User: The target is AdhR from Lactobacillaceae, possibly just one domain of it, and the binder is a nanobody.

Target sequence: MTIDGVAKKFNVTKDTLRYWERIGLLPPIQRNDSGYRDYTEHDMNWVFYIQALRNAGMSIEALIEFVTLYRQGNQTAAARKTLLVDQRQTLLDQ

Starting nanobody: QVQLQESGGGLVQAGGSLRLSCAASGYISDDYIMGWYRQAPGKEREFVAAIYSEGITNYADSVKGRFTISRDNAKNTVYLQMNSLKPEDTAVYYCAALGLSYSDKNYWGQGTQVTVSS

Where does it sit?

Expert: On a helical surface with aromatic and aliphatic residues, including the target's Trp46, Phe48, Tyr49 and Leu53, and polar ones such as Glu41, Asn45 and Lys81. All structures and binding outcomes here are computed, not measured. Numbering is sequential along each chain, not by an antibody scheme.

User: The first step changes the binder's isoleucine 33 to arginine, in CDR1. What is the predicted effect on binding?

Expert: Decline, and a large one. Ile33 rests against the target's Phe48 and Tyr49. Arginine yields no reliable pose, but a long, charged side chain probably suits that aromatic patch poorly.

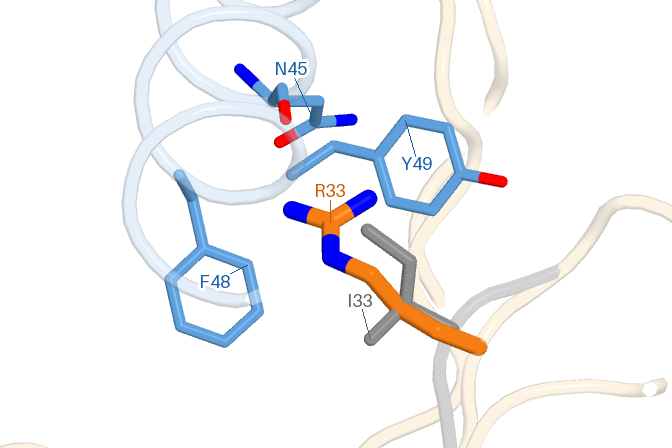
Isoleucine 33 to arginine, overlaid on the earlier pose near Asn45, Phe48 and Tyr49, with the old side chain gray, the new orange and target residues blue. Here and below, any dashes link polar atoms that lie close in one sampled model; the text counts only contacts that most of the models share.

User: Summarise the prediction for isoleucine 56 to serine in CDR2 with leucine 100 to phenylalanine in CDR3.

Expert: Greatly reduced binding. Ile56 touches the target's Leu53, while Leu100 nestles against its Asn45, Trp46 and Tyr49. Serine offers less nonpolar surface and phenylalanine needs more room, but the variant's placement is uncertain and either could be responsible.

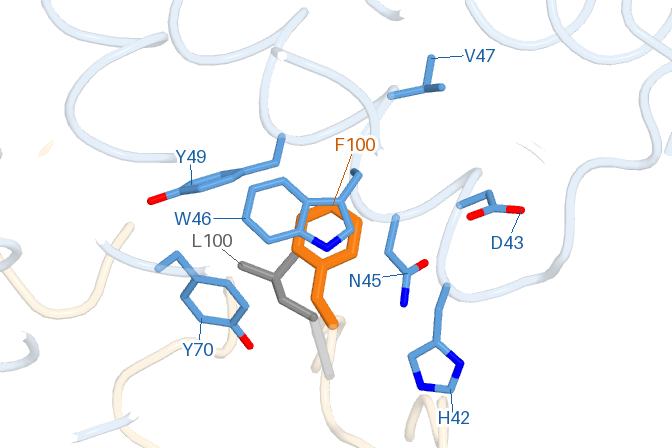
Leucine 100 to phenylalanine, overlaid on the earlier pose near the target's Asn45, Trp46 and Tyr49.

User: Does isoleucine 56 to proline retain, exceed or fall short of the working design's predicted binding?

Expert: It falls short, with no dependable pose. Proline restricts the backbone and may not replace isoleucine's hydrophobic contact with the target's Leu53.

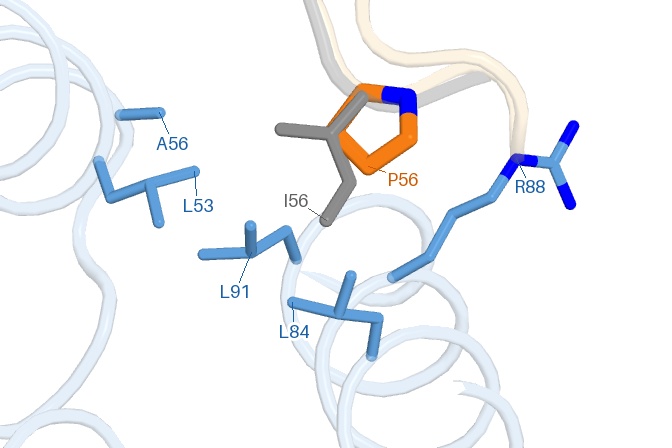
Isoleucine 56 to proline, overlaid on the earlier pose near the target's Leu53, Leu84 and Arg88.

User: Give me a verdict on asparagine 58 to threonine in CDR2 with glycine 99 to tyrosine in CDR3.

Expert: Decline, predicted to be steep. Asn58 lies against the target's Ala52, and Gly99 makes a backbone hydrogen bond with its Asn45. A ring in place of glycine could crowd the loop, though without a trustworthy pose or separate edits that remains a guess.

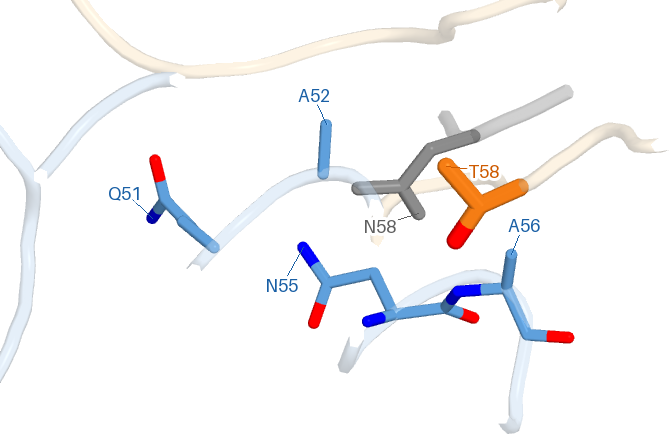
Asparagine 58 to threonine, near the target's Ala52, Asn55 and Ala56.

User: What is expected of leucine 100 to phenylalanine with aspartate 104 to glutamate, both in CDR3?

Expert: Reduced binding, again without a settled pose. Asp104 has no consistent target contact, whereas Leu100 has close neighbours and a backbone hydrogen bond with the target's Trp46. Suspicion falls on phenylalanine, though it is not isolated. The starting nanobody remains the working design.

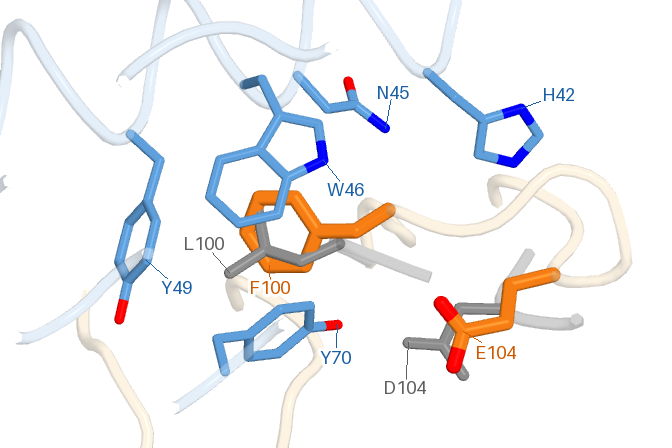
Leucine 100 to phenylalanine and aspartate 104 to glutamate, with the target's His42, Trp46 and Tyr49.

User: How does tyrosine 52 to leucine in CDR2, with tyrosine 102 to aspartate in CDR3, compare with the working design?

Expert: It exceeds it in predicted binding, and both edits carry forward. Leu52 keeps tyrosine's contact with the target's Tyr49 and adds its Leu53, while position 102 only grazes the target's His42 before and after. A better aliphatic fit at 52 is plausible but unproven.

Elsewhere, the binder's Asp30 loses its salt bridge to the target's Lys81. The binder's Glu54 now leans on that lysine, giving up the target's Val85 and Arg88.

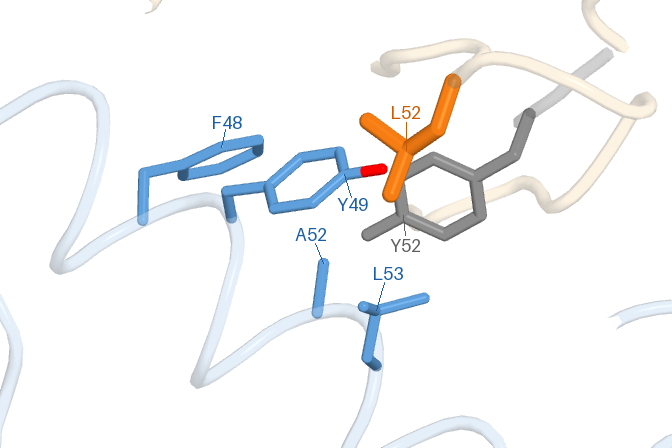
Tyrosine 52 to leucine, beside the target's Tyr49 and Leu53.

User: What is predicted for leucine 100 to tryptophan?

Expert: Decline, by a wide margin. Tryptophan keeps the target's Trp46 and Tyr49 and reaches its Tyr70, but leaves its Asn45. The pose shifts, and the binder's Asp31 loses its hydrogen bond to Tyr70. The bulky ring seems to fit only by displacing the nanobody.

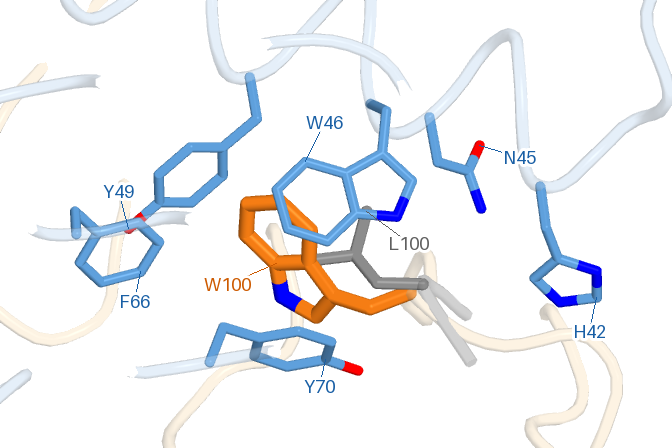
Leucine 100 to tryptophan, among the target's Trp46, Tyr49, Phe66 and Tyr70.

User: Sum up isoleucine 33 to threonine.

Expert: Essentially unaltered binding is predicted, so Ile33 stays. Threonine holds the target's Phe48 but loses its Tyr49, while the binder's Glu54 regains the target's Val85 and Arg88. Being uncharged and branched like isoleucine may make threonine acceptable where arginine is not.

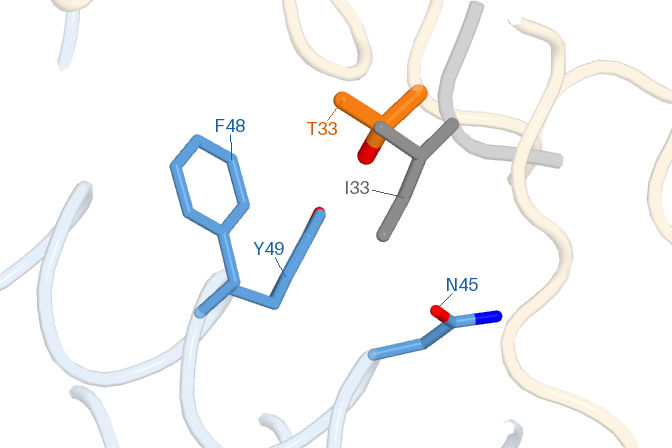
Isoleucine 33 to threonine, beside the target's Phe48 and Tyr49.

User: Where does glutamate 54 to threonine, in CDR2, stand against the working design?

Expert: It is predicted to fall short. Glutamate touches the target's Lys81 and Leu84, and threonine keeps only Leu84. The binder's Asp31 trades its hydrogen bond with the target's Tyr70 for a salt bridge with Arg80, and the binder's Asn58 leaves the target's Ala52. Branching close to the backbone may suit this loop poorly.

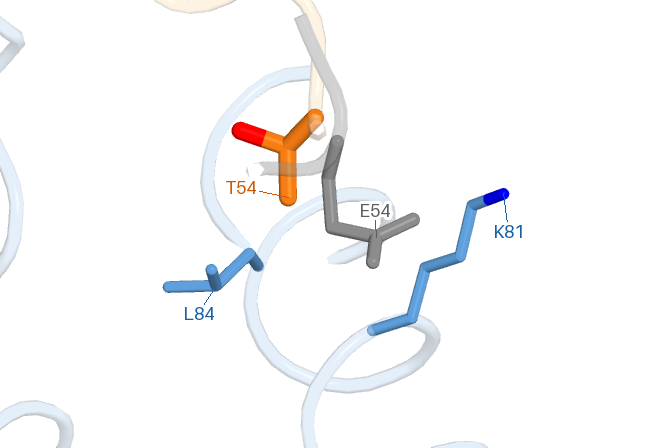
Glutamate 54 to threonine, near the target's Lys81 and Leu84.

User: What is the prediction for glycine 99 to glutamate with leucine 100 to isoleucine?

Expert: Decline, a severe one. Glu99 keeps the backbone hydrogen bond with the target's Asn45. Ile100 keeps leucine's contacts and adds backbone hydrogen bonds with the target's His42 and Tyr70, although the binder's Asp31 loses Tyr70. The contacts do not readily explain the drop, and neither edit can be singled out.

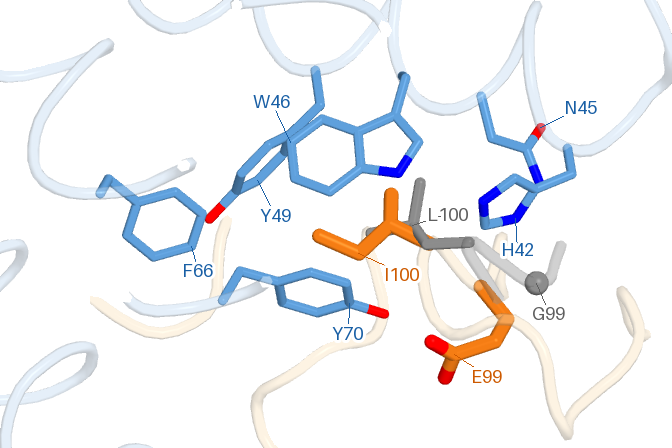
Glycine 99 to glutamate and leucine 100 to isoleucine, near the target's Asn45, Trp46 and Tyr70.

User: Summarise the expected effect of isoleucine 33 to glutamate.

Expert: Sharply reduced binding, with no credible pose. Both charges now fare badly where threonine is tolerated, suggesting that the target's Phe48 and Tyr49 favor a compact, neutral neighbour.

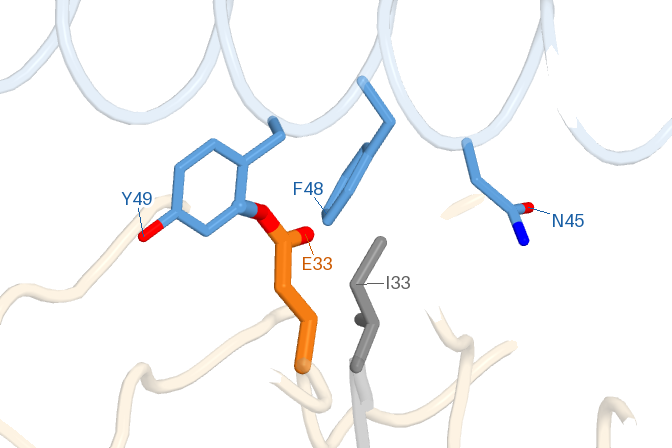
Isoleucine 33 to glutamate, near the target's Asn45, Phe48 and Tyr49.

User: Does leucine 100 to methionine retain, exceed or fall short of the working design's predicted binding?

Expert: It roughly retains it, and Leu100 stays. Methionine preserves the contacts with the target's Asn45, Trp46 and Tyr49 and adds a backbone hydrogen bond with its His42. A flexible chain near leucine's size can probably adapt where rings, or isoleucine's earlier branch, may not.

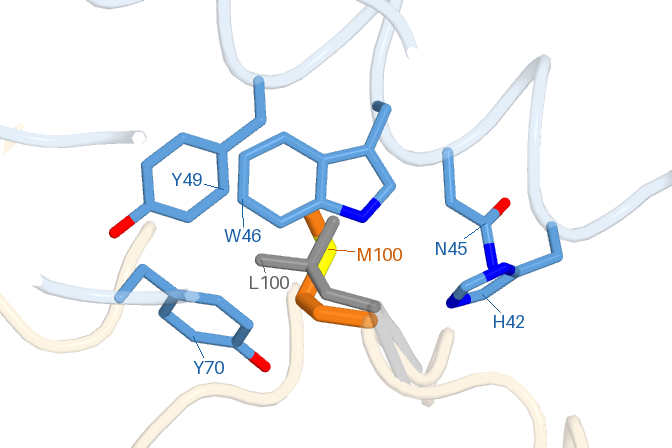
Leucine 100 to methionine, against the target's Asn45, Trp46 and Tyr49.

User: What effect is predicted for leucine 98 to glutamine, in CDR3?

Expert: None, or close to it, and the edit is not kept. In the working design Leu98 merely brushes the target's Asn45, as does glutamine, so polarity probably matters little here.

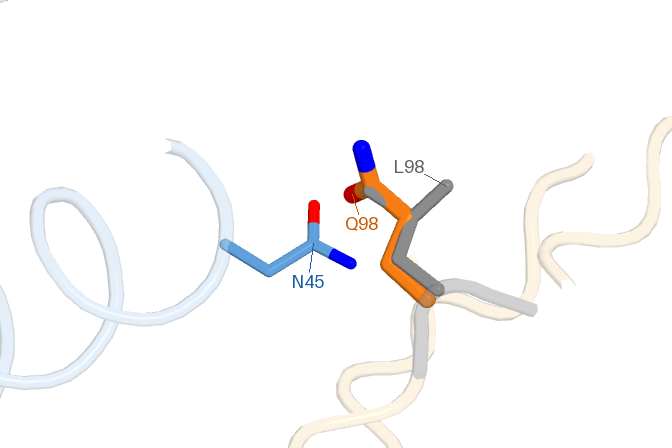
Leucine 98 to glutamine, near the target's Asn45.

User: And the summary for aspartate 102 to histidine?

Expert: Largely unaltered binding is expected, so Asp102 stays. Aspartate hardly meets the target's His42, whereas histidine lies against it and forms a backbone hydrogen bond. The salt bridge from the binder's Asp30 to the target's Lys81 also returns. Extra contacts need not bring a predicted gain.

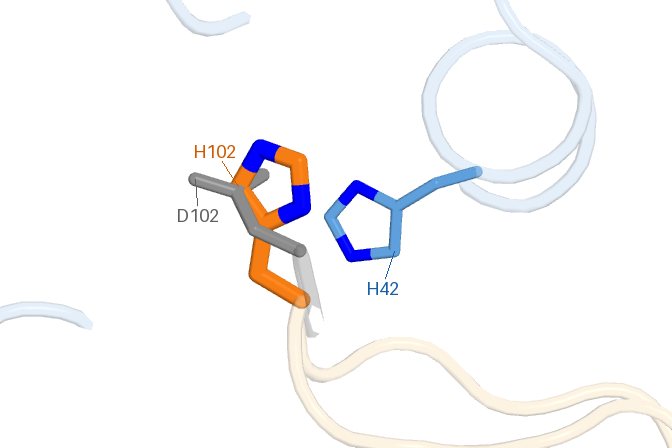
Aspartate 102 to histidine, beside the target's His42.

User: How does glutamate 54 to glycine measure up to the working design?

Expert: It far exceeds it in predicted binding and carries forward. Glycine gives up glutamate's packing against the target's Lys81 and Leu84, only skimming that helix. However, the binder's Gly55 gains a backbone hydrogen bond with the target's Arg88. The binder's Asp30 and Asp31 form salt bridges with the target's Lys81 and Arg80 respectively, though Asp31 loses its hydrogen bond to the target's Tyr70.

Threonine also removes the charge yet fares worse, so glycine's small size or backbone freedom is the likelier reason.

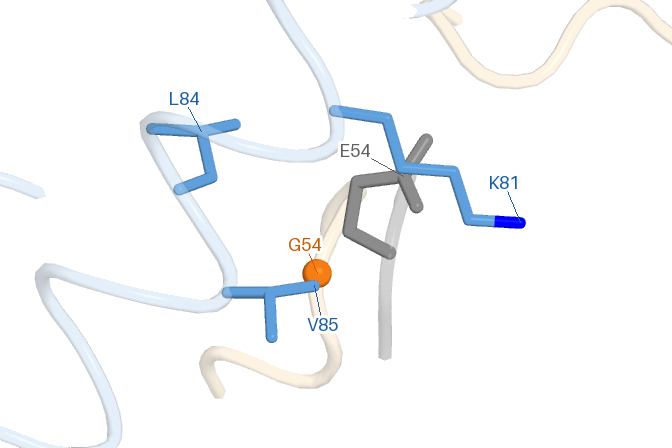
Glutamate 54 to glycine, near the target's Lys81, Leu84 and Val85.

User: One word, then, for aspartate 30 to glutamate in CDR1 with asparagine 106 to leucine in CDR3?

Expert: Decline, predicted to be large. Glu30 preserves the salt bridge with the target's Lys81. Leu106 cannot make asparagine's hydrogen bonds to the target's Glu41 and Asn45, and the binder's framework Phe47 loses the target's Phe48. The lost polar bonds are the likelier cause, but the edits are not separated.

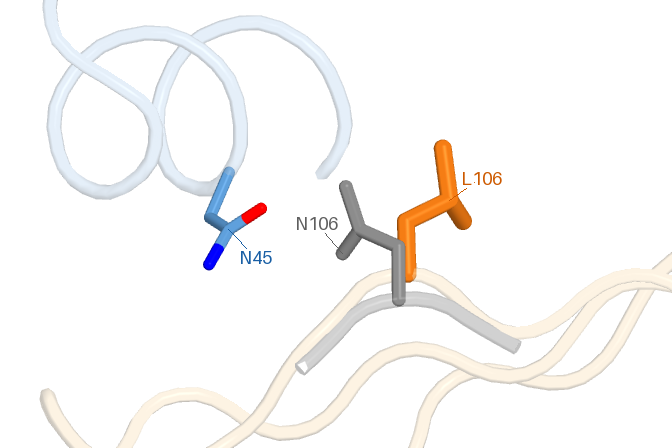
Asparagine 106 to leucine beside the target's Asn45, with the old binder overlaid on the new pose.

User: What is the predicted consequence of asparagine 58 to threonine alone?

Expert: Binding stays about the same, so Asn58 remains. Threonine keeps the contact with the target's Ala52 and adds its Phe48. This points toward tyrosine 99 as the trouble in the earlier pair, although the surrounding design has since changed.

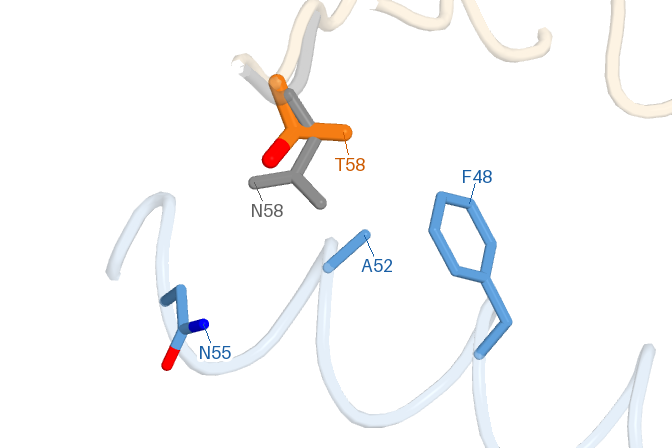
Asparagine 58 to threonine, near the target's Phe48, Ala52 and Asn55.

User: Which design is best overall?

Expert: The one carrying tyrosine 52 to leucine, glutamate 54 to glycine and tyrosine 102 to aspartate. It is predicted to bind far better than the start, with a confidently modelled interface.

Final nanobody: QVQLQESGGGLVQAGGSLRLSCAASGYISDDYIMGWYRQAPGKEREFVAAILSGGITNYADSVKGRFTISRDNAKNTVYLQMNSLKPEDTAVYYCAALGLSDSDKNYWGQGTQVTVSS

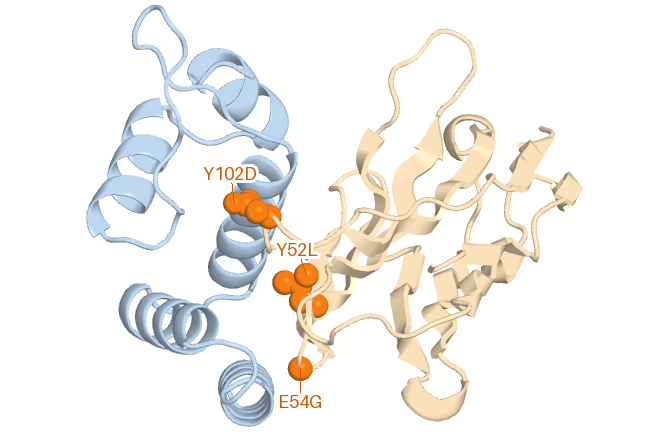
The whole final complex, with the target pale blue, the binder pale orange and side chains that differ from the start as orange spheres.

User: So what does this target want from a binder?

Expert: The predictions favor modest, uncharged side chains against the target's Trp46, Phe48, Tyr49 and Leu53. On the binder, that means isoleucine or threonine at 33, leucine or methionine at 100, isoleucine at 56 and probably leucine at 52, with Phe47 and Ala50 also covering the target's Phe48. Glycine is favored at binder position 54, beside the helix bearing the target's Arg88.

Around this core, the favored design pairs its Asp30 and Asp31 with the target's Lys81 and Arg80, and its Asn106 with the target's Glu41 and Asn45. Backbone hydrogen bonds help seat CDR3, while binder positions 58, 98 and 102 tolerate the single edits tried.

The predictions argue against charge at 33, threonine at 54, proline at 56 and tryptophan at 100. On weaker evidence from paired edits, they also disfavor serine at 56, replacing Gly99, phenylalanine or isoleucine at 100, and leucine at 106.